User: This minibinder is meant for a ThuA domain-containing protein from Phnomibacter. How does it sit?

Target: MQLFRFLFAAFLFVAVSAPAQSLKGKRLLVFSKTAGFRHASISQGKQLFLQIAASERCKVDTTEDAGFFTPEKLEPYDVVVFLSTTGDVLNAAQQSAFQEYIRSGKSFLGIHAATDTEYDWPWFNQLVGGYFKDHPKPQTASFINLDSNHPATKFWPAVFSRFEEIYNIKSLQKDRLHFVLAVDETSYTGGNMDGFHPMAWCHTFEGGRAFYTALGHHPETYSDADFRQHILGALQWLLQS

Starting design: MVDFKELAKGKSKEELYKEFKKYAKIYYEKGPESVNIGSYFFTMQEHLDQKEIMQIFGDAYKEVKRDVSKKRNK

The predicted pose of the binder on its target:
């Protein structure tokens, strides 16, 4: 009698936490072409994605060749990652192929200098959510977790410190974006966004999903366990069904 | 320390905006130890969306900056 009630109660108290979205069998294209400034961290960023491929049992291809941006070459990938791209990196045909890719329901992840990319392409402004404007010298600052349920941020406390190169953003697509991380402009010098200073965001756009993080300037960042979780969580969000 | 869950009970969005902005200003003026920061942010996210939270921080920031500017101009 008591054993039966114990087993029944244990069954009723099984906490249902939604399992993390599996990346198993997914394919990622990590694109890091630079037509402007080239970040030293690109090499470490490629290594992080290769480590994710091993641990998550997904496939990662890295390239700096924009020749991958054709309908046929993009089709196998579930996510295209702009890893610290800079400047005009795609020609008109390649831009059209990428638009069709997103419109087909595929996903985009932008990291750091991805906002310093394709300034003359208004569609990209809408996809990535904003453009790099300027930054002060790297500093330790306080960051604010705006979404404690998002897989890219839920493991962070409400406020935490990081040493970062902190981008100010222009052409921010405020009305379409879901903000997940911000920086406290009183915690450092050189912020110019009047206290409305997001540092990571996501949205659905033209059938696909897009996530951007401004973090990731320094090579050392890509070895941080919390940054790995941030990127892994972004991928999980981008690939959820 | 303020019990933000209790403070938020039964309040309209307009009332919540006022209360949360007050504590955002204290946070900006005195730092995170001046507010039970985990409870504050968790409670805000239970009641407000990310745009409303960002608006509160922007408004609080501008008010704190204005207040500092007035003191400096004396």
């Amino acid at each position: 009698m008591q054993l039966f009630r114990f087993l029944f109660a244990a069954f009723l108290f099984v906490a249902v936490s939604a399992p993390a979205q599996s990346l198993k069998g997914k394919r990622l294209l990590v694109f890091s072409k630079t037509a402007g400034f080239r970040h030293a961290s690109i090499s470490q960023g490629k290594q992080l994605f290769l480590q994710i491929a091993a641990s998550e049992r997904c496939k990662v291809d890295t390239t700096e060749d924009a020749g991958f941006f054709t309908p046929e070459k993009l089709e196998p990938y579930d996510v295209v990652v702009f890893l610290s791209t800079t400047g005009d990196v795609l020609n008109a045909a390649q831009q059209s192929a990428f638009q069709e890719y997103i419109r087909s329901g595929k996903s985009f992840l932008g990291i750091h200098a991805a906002t310093d990319t394709e300034y003359d392409w208004p569609w990209f402004n809408q996809l990535v959510g904003g453009y790099f404007k300027d930054h002060p010298k790297p500093q330790t600052a306080s960051f604010i977790n705006l979404d404690s349920n998002h897989p890219a941020t839920k493991f962070w406390p409400a406020v935490f410190s990081r040493f970062e190169e902190i981008y100010n953003i222009k052409s921010l697509q405020k009305d379409r974006l879901h903000f997940v991380l911000a920086v406290d402009e009183t915690s450092y010098t050189g912020g110019n966004m009047d206290g409305f200073h997001p540092m990571a965001w996501c949205h659905t756009f033209e059938g696909g999903r897009a996530f951007y993080t401004a973090l990731g300037h320094h090579p050392e960042t890509y070895s941080d366990a919390d940054f790995r979780q941030h990127i892994l969580g972004a991928l999980q969000w981008l690939l959820q069904s | 320390m303020v019990d933000f869950k209790e403070l938020a009970k039964g309040k309209s969005k307009e009332e919540l905006y006022k209360e949360f902005k007050k504590y955002a200003k204290i946070y900006y003026e005195k730092g995170p130890e001046s507010v039970n920061i985990g409870s504050y942010f968790f409670t805000m996210q239970e009641h407000l969306d990310q745009k409303e939270i960002m608006q509160i921080f922007g408004d609080a920031y501008k008010e704190v900056k204005r207040d500092v500017s007035k003191k400096r101009n004396k």

Expert: All structures and outcomes here are computed predictions, untested by experiment. Residues numbered above 100 are the target's, the rest the binder's.

On helix 2, Y27 hydrogen-bonds to D184, and Y28 lies against D184 and T186. On helix 3, I37 and F41 cover a nonpolar patch of I144, A158 and V159, while Q45 bonds to S148 and the N145 backbone. On helix 4, Q50 bonds to H178 and the L146 backbone, and K51 to the D175 backbone. M54 nestles among L146, F179 and F196 to P198, and Y61 spans E185, T186, D194 and G195.

User: Would Y27F with Y28H make a stronger or a weaker candidate?

Expert: Weaker, the predictions suggest. F27 still touches D184 but lacks the hydroxyl that bonded to it, and H28 reaches only T186. Binder F57 gains I144, but M54 loses H197 and P198. Loosening around D184 may explain it, though the two changes cannot be separated.

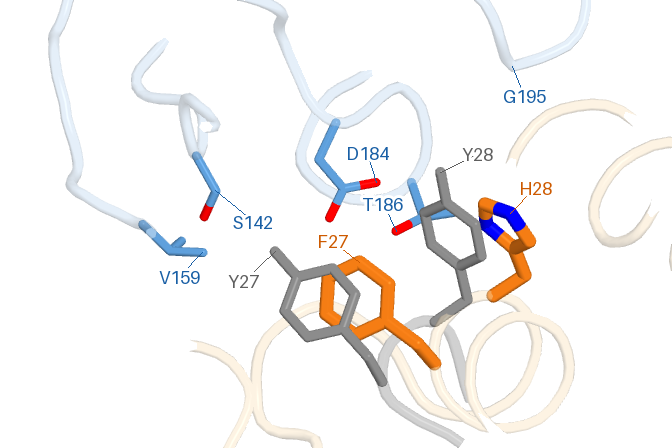
Y27F and Y28H near target D184 and T186, with old side chains gray, new ones orange and target residues blue. In every panel, a dashed line is a polar contact in that particular model; the text goes by what most predictions agree on, which may be fewer bonds.

User: Does Y27F with L48M strengthen or weaken the complex?

Expert: It is predicted to weaken it. The mutant cannot be placed reliably, so its contacts are unknown. Y27's bond to D184 is again impossible, while L48, in a loop, has no consistent target contact to lose.

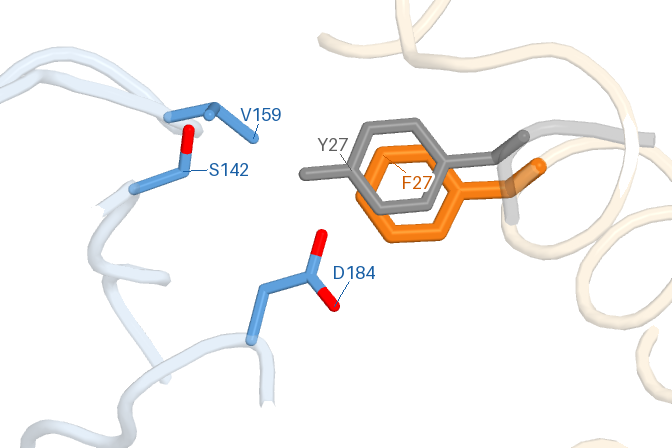
Y27F beside target S142, V159 and D184.

User: Is Y27F with F42E favourable or unfavourable for binding?

Expert: Unfavourable, as modelled. F27 stays against D184 without the hydrogen bond, E42 gives up F42's faint touch on S148, and M54 loses P198. Nothing new compensates.

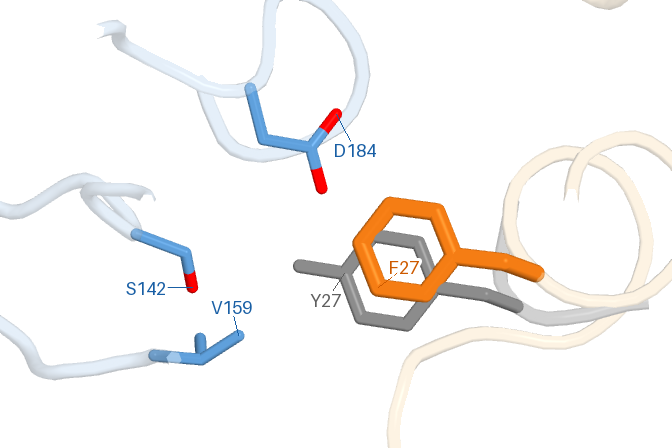
Y27F with target V159 and D184.

User: Would F41L, F42Y and K51E together give a stronger or a weaker candidate?

Expert: A stronger one is predicted, and this mutant becomes the parent. L41 keeps I144 and A158 but lets go of V159, and Y42 only grazes S148, as F42 did. E51 trades the backbone bond to D175 for a negative charge near that aspartate, which should repel. The gain may come from elsewhere: Q55 meets F196, F57 meets I144, and Q45 shifts its backbone bond from N145 to L146.

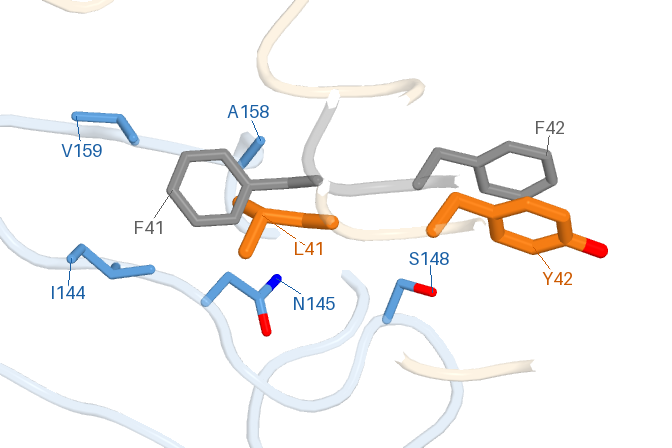
F41L and F42Y near target I144, S148, A158 and V159.

User: Does Y27F with Y42E strengthen or weaken the complex?

Expert: It weakens it greatly in the prediction. F27 exchanges the D184 bond for contact with I144, and E42 leaves S148. The interface also shifts: Y28 loses D184, L41 loses A158 and Q45 no longer rests against L146. Y28 gains a bond to the G195 backbone, P32 reaches V159 and M54 reaches K174, apparently without making up the loss.

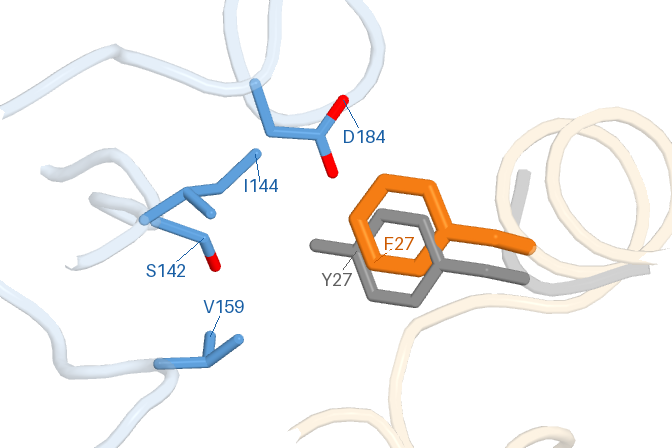
Y27F among target I144, V159 and D184.

User: Is E51D with Y61L favourable or unfavourable?

Expert: Strongly unfavourable by prediction, with no trustworthy binding arrangement. Aspartate keeps the negative charge at 51, and leucine lacks the broad ring that Y61 lays across E185, T186, D194 and G195. Losing that ring is a plausible cause, but it is not tested alone.

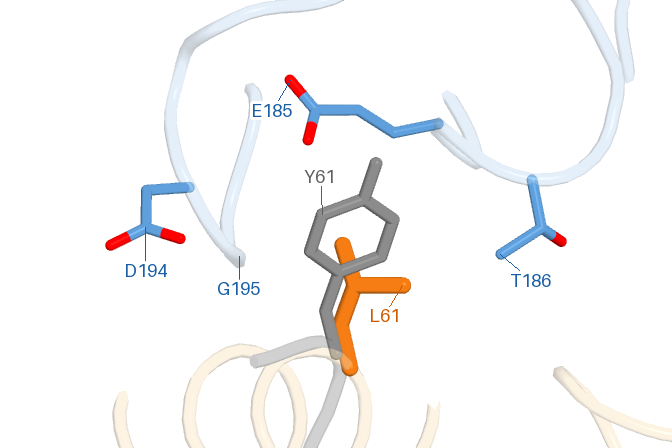
Y61L by target E185, T186, D194 and G195.

User: Would E51N with G58Y be a stronger or a weaker candidate?

Expert: Much weaker, according to the model. N51 removes the charge near D175 and touches F179. Y58 presses against D194 and F196, which glycine only skims. Q45 regains its N145 bond, but M54 loses H197 and P198, and Q55 loses F196. The bulky ring may prop helix 4 away from this loop.

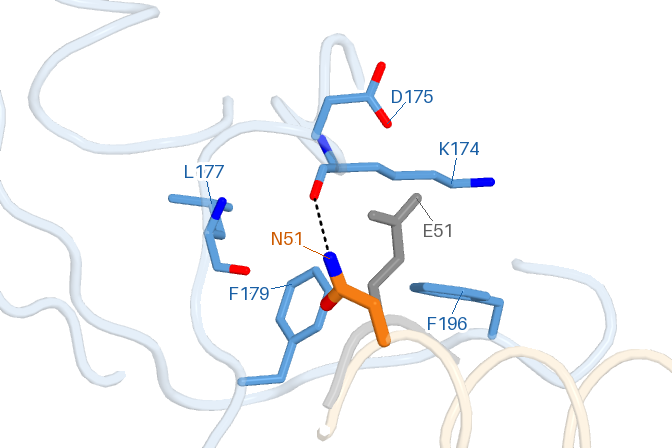
E51N near target D175, F179 and F196.

User: Does Y27F with E51L strengthen or weaken the complex?

Expert: It is expected to strengthen it, and both changes enter the parent. L51 replaces a charge near D175 with a nonpolar side chain against F196. F27 forgoes the hydrogen bond but now touches I144 and V159 as well as D184. Since Y27F also appears in weaker mutants, its value may depend on its companions, or L51 may supply the gain.

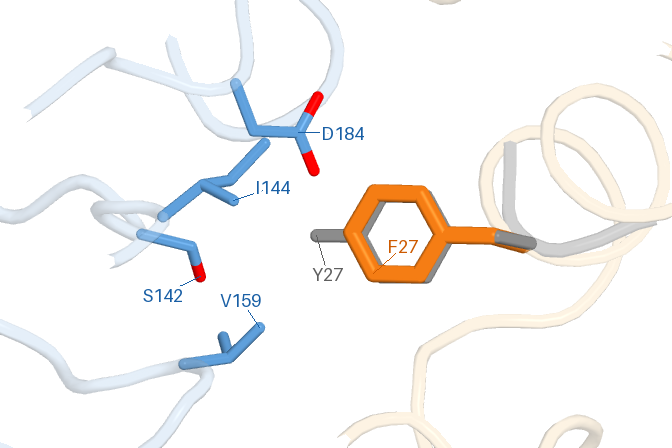
Y27F against target I144, V159 and D184.

User: Is Y28K with L51K favourable or unfavourable?

Expert: The prediction is very unfavourable, and the binder's placement becomes uncertain. Flexible, charged lysines replace the ring on D184 and T186 and the leucine on F196. The starting design docks with K51, so that lysine alone seems unlikely to explain the uncertain placement.

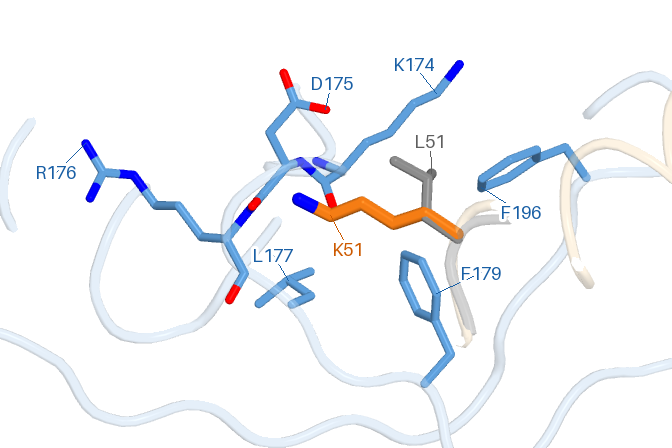
L51K, overlaid on the parent's pose, near target K174, D175 and F196.

User: Would Q50Y with L51V make a stronger or a weaker candidate?

Expert: A far weaker one, as computed. Y50 still lies against H178 and F179 but loses glutamine's bond to the L146 backbone. The shorter V51 touches D175 instead of F196. F27 also loses V159, Y28 loses D184, and Q45 loses its S148 backbone bond, suggesting that the disturbance spreads across the interface.

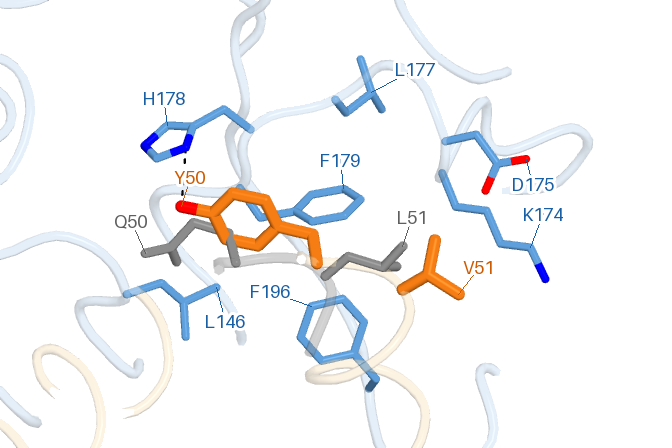
Q50Y and L51V among target L146, D175, H178, F179 and F196.

User: Does L41M with Q45E strengthen or weaken the complex?

Expert: Neither, in the prediction, so the parent stays. M41 keeps I144 and swaps A158 for L146. E45 loses Q45's bonds to S148 and puts a negative charge beside D147. Meanwhile, Y42 bonds to the N145 backbone and settles against S148 and A158, perhaps offsetting that cost.

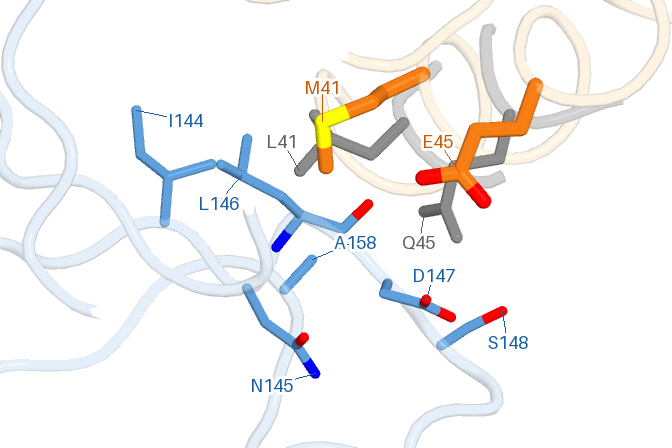
L41M and Q45E near target I144, L146, D147, S148 and A158.

User: Are F27I, I37V and Q45S together favourable or unfavourable?

Expert: Highly unfavourable, the model suggests, and no dependable pose emerges. All three side chains shrink: F27 from its place on I144, V159 and D184, I37 from A158 and V159, and Q45 from D147 and S148. Together they may leave too little to hold this side of the site.

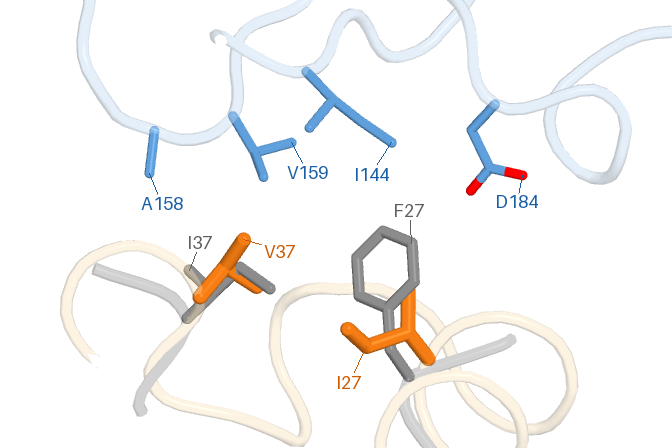
I37V and F27I by target I144, A158, V159 and D184.

User: Would Y42E with D67N be a stronger or a weaker candidate?

Expert: It is predicted to be stronger, and it becomes the parent. E42 loses a marginal touch on S148, and neither D67 nor N67 holds any lasting contact with the target, so the contacts do not explain the gain. E42 also occurs in weaker mutants and cannot be called helpful by itself.

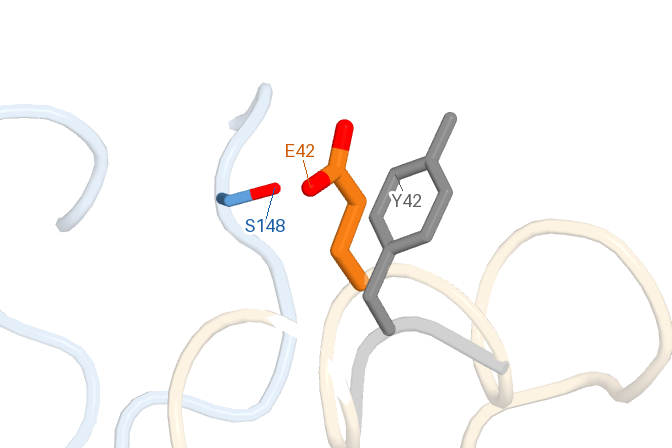
Y42E near target S148.

User: Does M54L with G58A strengthen or weaken the complex?

Expert: The modelled complex is stronger, and both changes are carried forward. L54 keeps L146, F179 and F196, exchanging A182 and H197 for P198. A58 turns glycine's glancing approach into contact with G195 and F196, and Q50 gains D147. Leucine may suit this nonpolar hollow, while alanine, which also favours helices, may fill a small gap without crowding it.

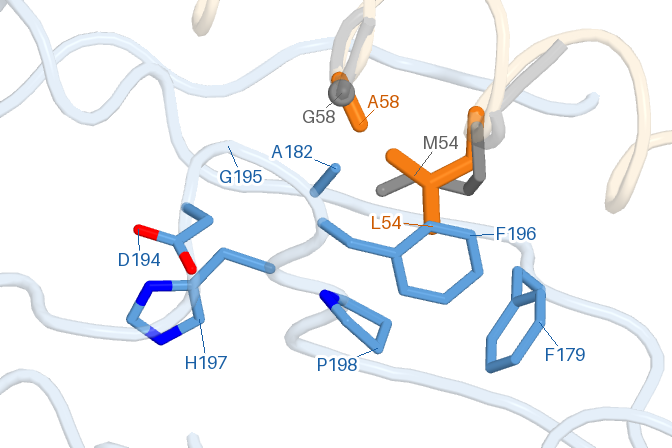
M54L and G58A against target F179, G195, F196 and P198.

User: Is Q50N with A58H favourable or unfavourable?

Expert: Predicted to be markedly unfavourable, despite new hydrogen bonds. N50 keeps the L146 backbone bond and adds bonds to H178 and the F179 backbone, but no longer rests against L146 or D147. H58 bonds to the D194 backbone and keeps F196 but leaves G195. Q45 gains L146, while Q55 loses F196, as it does in the Y58 mutant. That again hints at crowding at 58, though N50 may share the blame.

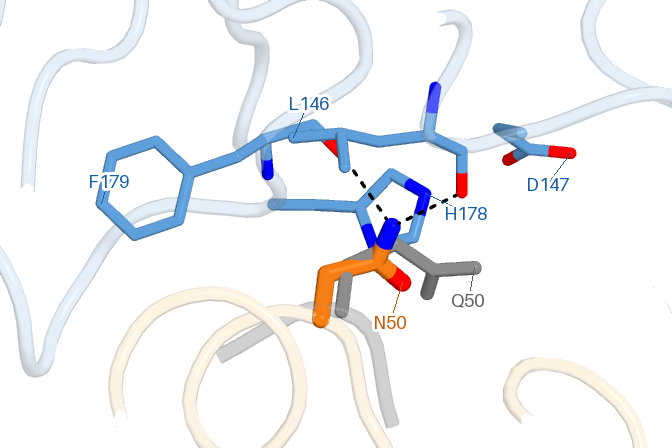
Q50N among target L146, D147, H178 and F179.

User: Which design comes out best overall?

Expert: The M54L and G58A mutant, predicted to be far better than the start and to have a confidently modelled interface. Altogether it carries Y27F, F41L, F42E, K51L, M54L, G58A and D67N.

Final design: MVDFKELAKGKSKEELYKEFKKYAKIFYEKGPESVNIGSYLETMQEHLDQLEILQIFADAYKEVKRNVSKKRNK

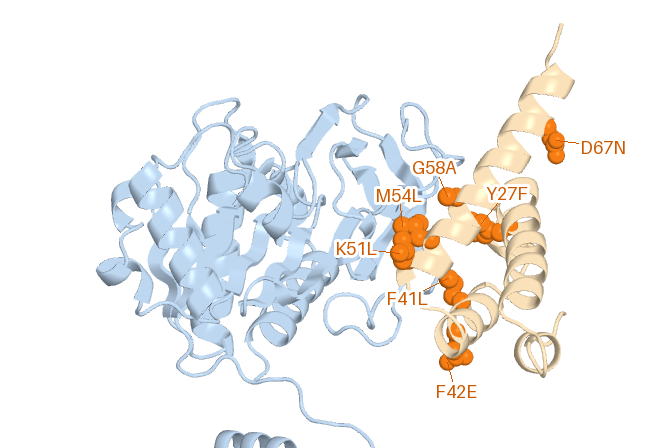
The final complex, with the target pale blue, the binder pale orange and side chains that differ from the start as orange spheres.

User: What does this target want from a binder?

Expert: The predictions favour nonpolar cover over two patches, though every change is tested in company, so individual preferences are inferences. Binder F27, I37, L41 and F57 cover the target's I144, A158 and V159. L51, L54 and a small A58 gather around F196, with L54 also reaching L146, F179 and P198.

Between the patches, the predictions favour glutamine at 50, bonding to the L146 backbone. Q45 bonds to S148, although a mutant with E45 and M41 does about as well. Tyrosines at 28 and 61 lie over the target's D184 to T186 loop, with Y61 extending to D194 and G195.

They argue against bulky rings at 58, replacing Y28, Q50 or Y61, and shrinking 27, 37 and 45 together. Extra hydrogen bonds alone do not ensure a better predicted binder.